The first residue of the target, a methionine, is itself part of the binding surface. It lies in a loop where several binder side chains meet it, beside a helix lined with small, greasy and acidic residues. The target is the acyl carrier protein of Streptomyces arenae, one of a family that ferries growing acyl chains between enzymes. The binder is a nanobody, which grips mainly through three loops, CDR1, CDR2 and CDR3.

Target, acyl carrier protein: MSLDALKTILVDSFQIPADQITAEAVPADIGLDSLAFVELSLILEKDLDIKISDDELTDAPTLRDIAALMNERSTMA

Binder, starting design: QVQLQESGGGLVQPGGSLRLSCAASGSIFRILFSGWYRQAPGKQREQVATILGPSRTLYADSVKGRFTISRDNAKNTVYLQMNSLKPEDTAVYYCNAYFHGGGGRAGESWGQGTQVTVSS

Both chains are numbered sequentially from their first residue. Every structure and every binding outcome below was computed, and none was measured in a laboratory.

In the starting model, binder F33 (CDR1) covered target M1, D4 and A5, while L32 rested on L48. In CDR2, R56 reached the acidic residues D12 and D47, and L52 and L58 lay along the first helix. In CDR3, Y98 met M1, L48 and S74, and H100 hydrogen-bonded to D49. "The template" means the best design so far. Each mutant was built from it and compared with it.

## Mutant 1: F33→V, S55→R, R56→K, L58→W

The mutant carrying F33→V, S55→R, R56→K and L58→W showed far poorer predicted binding, so the template was kept. F33 had packed on M1, D4 and A5, and L58 on K7, T8 and V11. R56 had paired with D12 and D47, while S55 only grazed D12. The model gave no trustworthy placement for the new side chains. Valine may have been too small to replace phenylalanine's cover, but the four replacements were not separated.

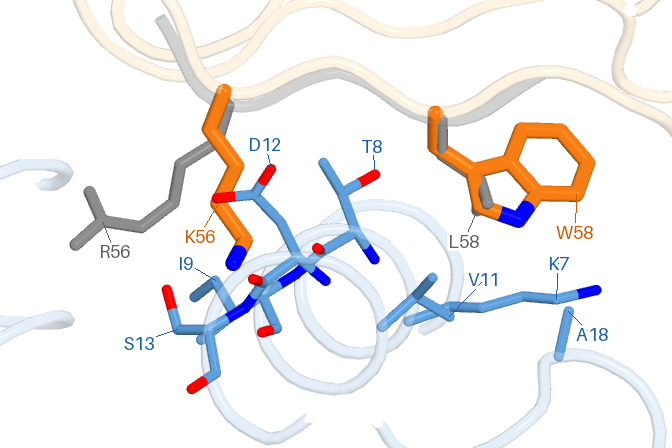
R56→K and L58→W laid onto the earlier design's pose, with the old side chains gray, the new ones orange and target residues, including T8, V11 and D12, blue. Here and below, any dashes link polar atoms that lie close in one sampled model; some don't hold up in repeat predictions, and the text doesn't count them.

## Mutant 2: T50→E, R56→D, R105→S, A106→G

Summed up in a word, the predicted effect of T50→E, R56→D, R105→S and A106→G was "worse", and by a large margin. The template stayed as it was. T50 had hydrogen-bonded to T8, R56 had paired with D12 and D47, A106 had touched S74, and R105 had lain near A77. No reliable pose emerged for the mutant. A likely contributor is charge: R56→D put an acid where the template's arginine had faced two target acids. The other three replacements may have contributed too.

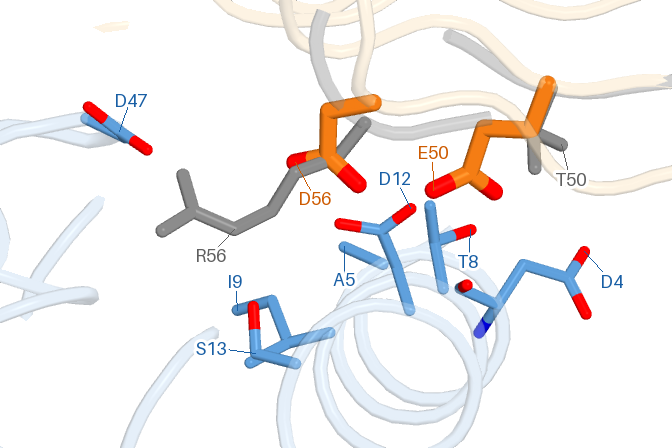
T50→E and R56→D laid onto the earlier design's pose, near target residues T8, D12 and D47.

## Mutant 3: R56→I

Following R56→I, the complex was predicted to be about equally stable, and the template did not change. This replacement in CDR2 stood alone. R56 had packed on I9, D12 and I43, formed salt bridges with D12 and D47, and hydrogen-bonded to S13. I56 gave up all the polar links and packed on T8 and D12 instead, while A106 gained contact with M76. Perhaps the new apolar packing made up for the lost charge pairs.

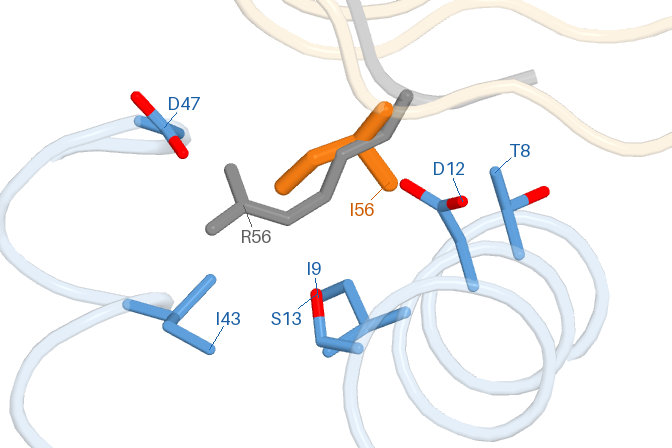
R56→I, with target residues including T8, D12 and D47.

## Mutant 4: H100→K

Predicted binding to the target was examined for H100→K, and the result was a gain over the template. The mutant became the new template. H100, in CDR3, had packed on target D49 and hydrogen-bonded to it. K100 kept the packing and formed a salt bridge with the same residue. Lysine carries a full positive charge, which probably suits an acidic partner better than a histidine that is often neutral.

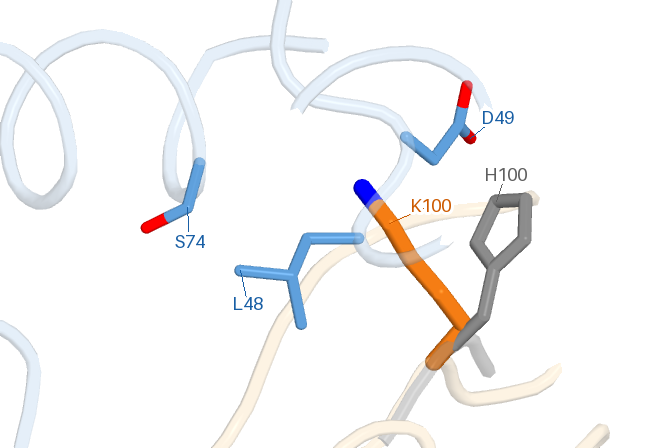
H100→K, with target residues L48, D49 and S74.

## Mutant 5: L52→V, L58→N

The binder bearing L52→V and L58→N was predicted to stick to the target better than the template, and it was carried forward. L52 had packed on A5, I9, D47 and L48. V52 let go of D47 but added T8. N58 kept T8 and V11 and lost K7. Nearby, the backbone of T57 gained a hydrogen bond to D12, though Y98 no longer packed on L48. The smaller side chains may have let CDR2 settle more closely, but the pair was tested only together.

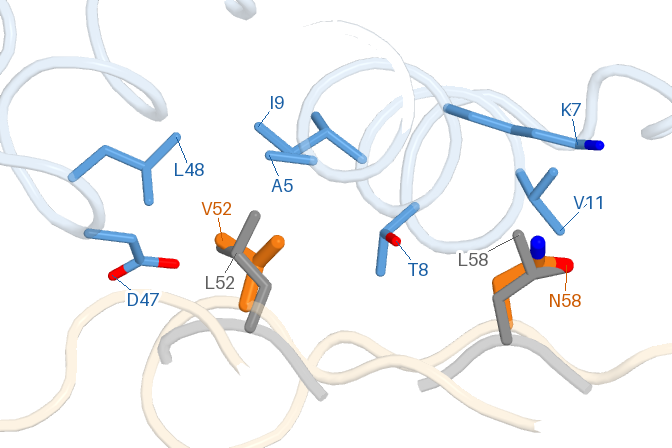
L52→V and L58→N, with target residues including A5, T8, V11 and L48.

## Mutant 6: Y98→F

Y98→F was predicted to leave the binder about as sticky toward the target as before, so the template stood. Y98, in CDR3, had packed on M1 and S74 and hydrogen-bonded to S74. F98 kept both packing contacts but, without a hydroxyl, lost the hydrogen bond. K100 gained packing on D49. The aromatic ring seems to have mattered more here than the hydroxyl.

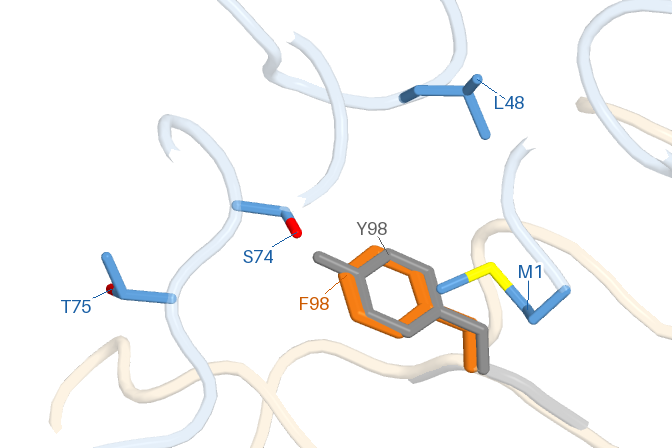
Y98→F, with target residues M1, L48, S74 and T75.

## Mutant 7: G103→Q, A106→T

The mutant with G103→Q and A106→T showed essentially unchanged predicted binding, and the template was retained. Neither G103 nor Q103 held a steady contact with the target. A106 had joined its backbone to that of T75 through a hydrogen bond. In T106 that link gave way to one from the side chain to the backbone of S74. One hydrogen bond replaced another, which may be why little changed.

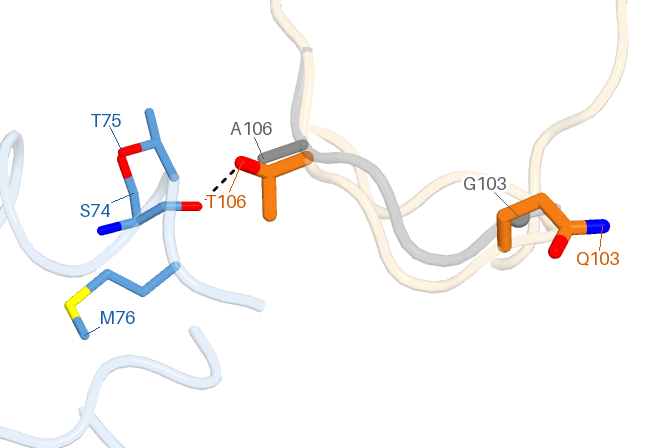
G103→Q and A106→T, with target residues S74, T75 and M76.

## Mutant 8: A106→H

In a word, A106→H was predicted to be "better", and it supplied the next template. A106 had offered only its backbone link to T75. The H106 side chain hydrogen-bonded to D49, S74 and the backbone of T75, and packed on D49 and M76, while its own backbone hydrogen-bonded to T75. K100 gained packing on D49, and the side chain of R105 reached the backbone of T75. Histidine is both polar and aromatic, which probably suits a spot that offers hydrogen-bond partners beside a greasy methionine.

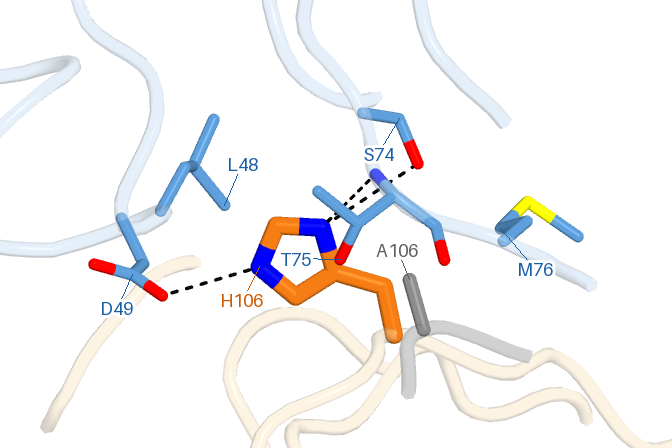
A106→H, with target residues including D49, S74, T75 and M76.

## Mutant 9: Y98→S, K100→R, H106→W, E108→W

Following Y98→S, K100→R, H106→W and E108→W, the complex was predicted to be less stable, and the template was kept. S98 lost the packing of Y98 on M1 and M76. R100 kept the salt bridge with D49 but not the packing. W106 packed on S74 alone, giving up every hydrogen bond of H106. W108 packed on M1, which E108 had only brushed. Gains elsewhere, including a salt bridge from R30 to D49, did not make up the difference. The loss of polar links at position 106 is a plausible cause, though not an isolated one.

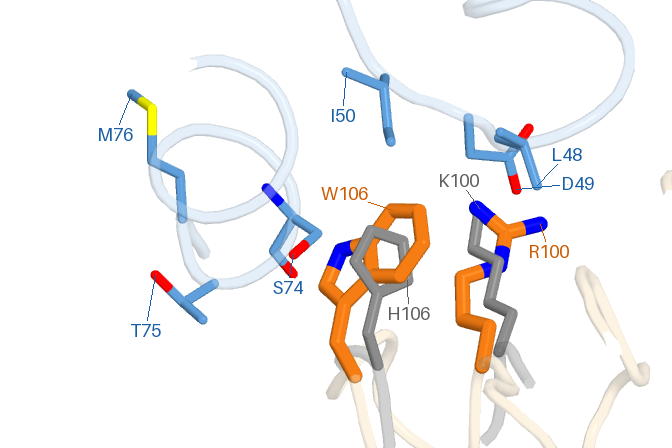
K100→R and H106→W, with target residues including D49, S74, T75 and M76.

## Mutant 10: R56→I, Y98→F, G103→S, R105→L

Predicted binding was examined for the mutant with R56→I, Y98→F, G103→S and R105→L, and the result was a gain over the template, which it replaced. I56 traded the polar links of R56 to S13 and D47 for packing on T8, I9 and D12. F98 packed on M1, I50 and S74. S103, like G103, had no steady contact. L105 gave up a hydrogen bond to the backbone of T75 and packed on T75 and A77. R56→I and Y98→F had each been neutral alone in earlier templates, so apolar L105 beside A77 may have helped, but the set does not prove it.

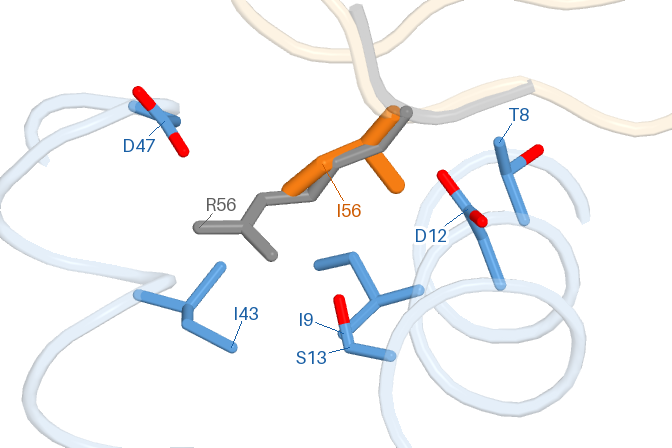
R56→I, with target residues including T8, I9, D12 and D47.

## Mutant 11: P54→D

The binder bearing P54→D was predicted to stick to the target about as well as the template, which therefore stood. P54, in CDR2, had only skimmed D47, and D54 made no steady contact at all. With so little contact to lose, a small effect is unsurprising.

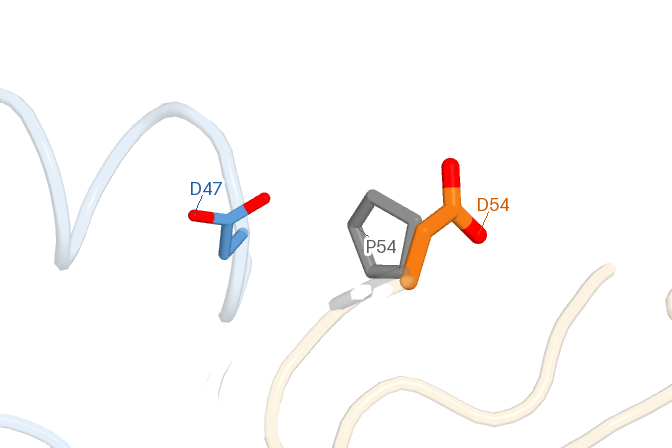
P54→D, with target residue D47.

## Mutant 12: S34→A

S34→A was predicted to make the binder neither noticeably more nor less sticky toward the target, and the template was unchanged. This CDR1 position touched nothing on the target before or after. Removing a hydroxyl there cost no interface contact, which fits the result.

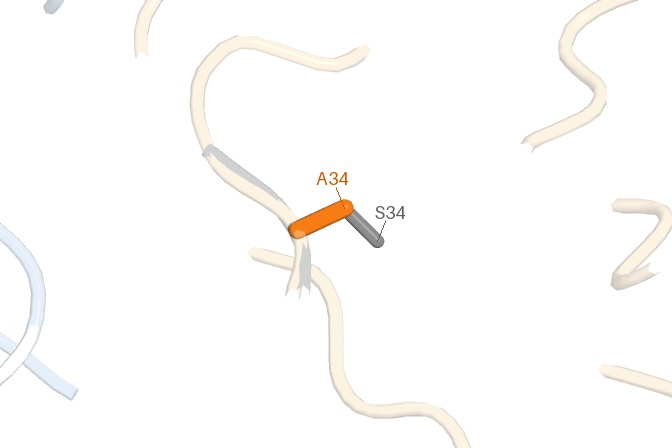
S34→A, with no target residue close enough to be drawn.

## Mutant 13: S34→A, P54→D, F99→Y, G101→L

The mutant combining S34→A, P54→D, F99→Y and G101→L showed better predicted binding and became the template. S34→A and P54→D had just proved neutral singly in the preceding template, which points toward F99→Y, G101→L or the combination. Yet Y99 had no steady contact with the target, L101 only grazed A77, and H106 stopped packing on S74. The contacts do not explain the gain.

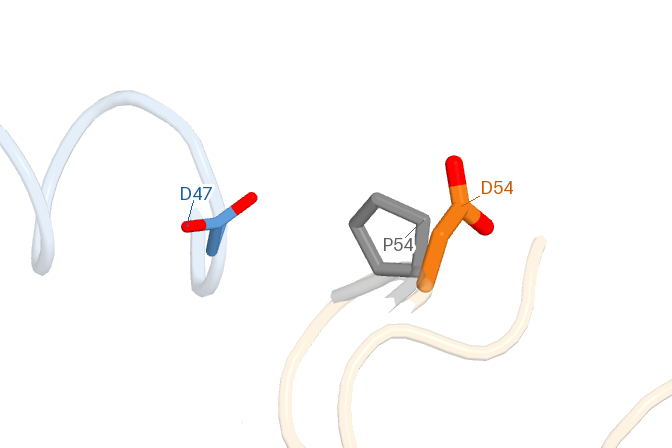
P54→D, with target residue D47.

## Mutant 14: L32→D, F33→W, G53→F, I56→L

In a word, L32→D, F33→W, G53→F and I56→L together were predicted to be "worse", and by a wide margin. The template stayed. L32 had packed on L48, F33 on M1, D4 and A5, and I56 on T8, I9 and D12, while G53 had barely met D47. The model found no dependable pose for the mutant. Putting a charged aspartate in place of L32, against greasy L48, probably hurt, but the other three changes cannot be cleared.

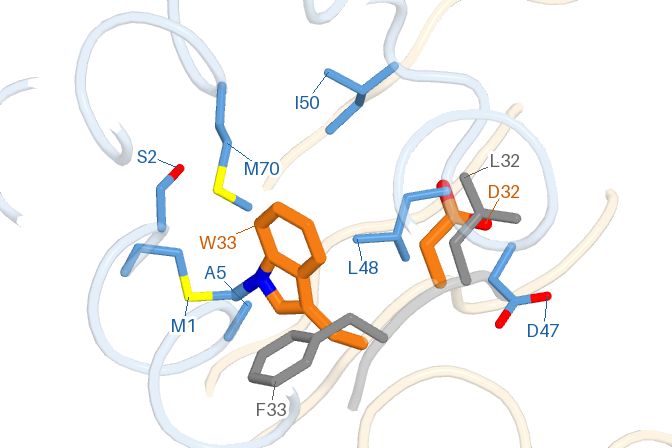
L32→D and F33→W, with target residues including M1, A5, D47 and L48.

## Mutant 15: L32→I

Following L32→I, the complex was predicted to be far less stable, and the template was kept. This was a single replacement in CDR1 between side chains of equal size and similar greasiness. I32 still packed on L48, and the only listed loss was the contact of F98 with I50. Position 32 may be sensitive to side-chain shape, but these contacts do not account for so large a drop.

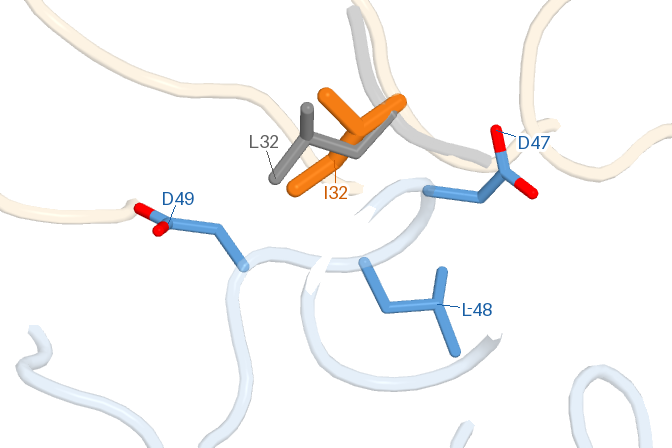
L32→I, with target residues D47, L48 and D49.

## Mutant 16: I28→V

Predicted binding was examined for I28→V, and the result was near parity with the template, which remained in place. Neither I28 nor V28, in CDR1, held a steady contact with the target. A slightly smaller apolar side chain away from the interface would be expected to matter little.

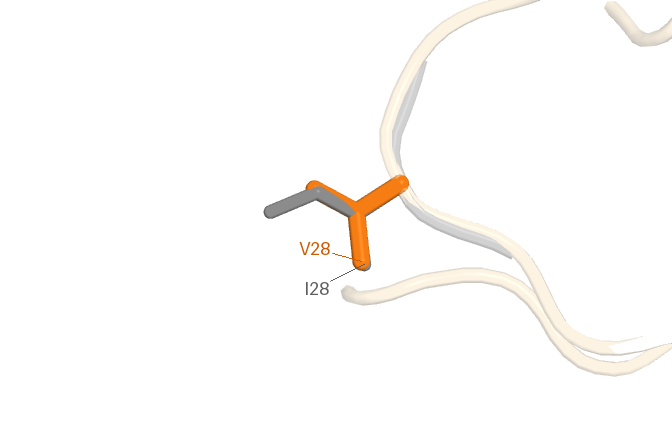
I28→V, with no target residue close enough to be drawn.

## The final design and what the target favors

The best design overall was mutant 13, predicted to bind far better than the starting design.

Final binder: QVQLQESGGGLVQPGGSLRLSCAASGSIFRILFAGWYRQAPGKQREQVATIVGDSITNYADSVKGRFTISRDNAKNTVYLQMNSLKPEDTAVYYCNAFYKLGSGLHGESWGQGTQVTVSS

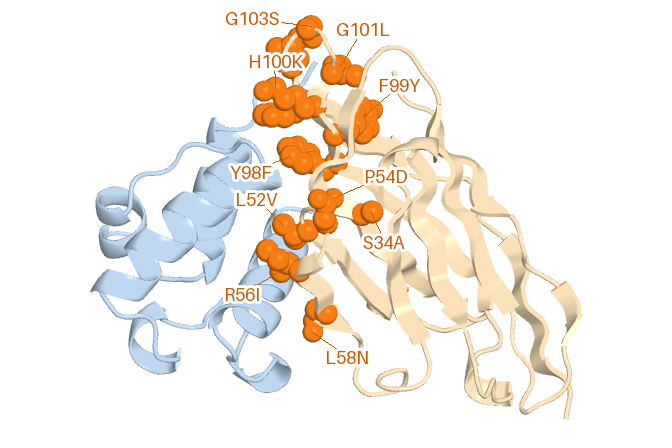
The whole final complex, with the target pale blue, the binder pale orange and the side chains that differ from the start as orange spheres.

The predictions favor a binder that meets this target with greasy and aromatic side chains around a few well-placed polar ones. In CDR1, they favor leaving L32 against L48, since even isoleucine was predicted to be costly. F33 covers M1, D4 and A5, and both sets that changed it fared badly, though neither isolated it.

In CDR2, V52 and N58 along the first helix were favored as a pair. Position 56 accepted either arginine or isoleucine, so the charge pairs with D12 and D47 seem dispensable. An acid there looks risky, but it was tried only in company.

In CDR3, the clearest single lessons are a lysine at 100 to pair with D49 and a histidine at 106 to engage D49, T75 and M76. Threonine at 106 brought no gain alongside G103→Q, and tryptophan appeared only in a losing set. Position 98 calls for an aromatic ring against M1, with or without a hydroxyl, and L105 beside T75 and A77 belonged to a favorable set. Positions 28, 34 and 54 tolerated single changes with little predicted effect, so they offer room for adjustment rather than grip.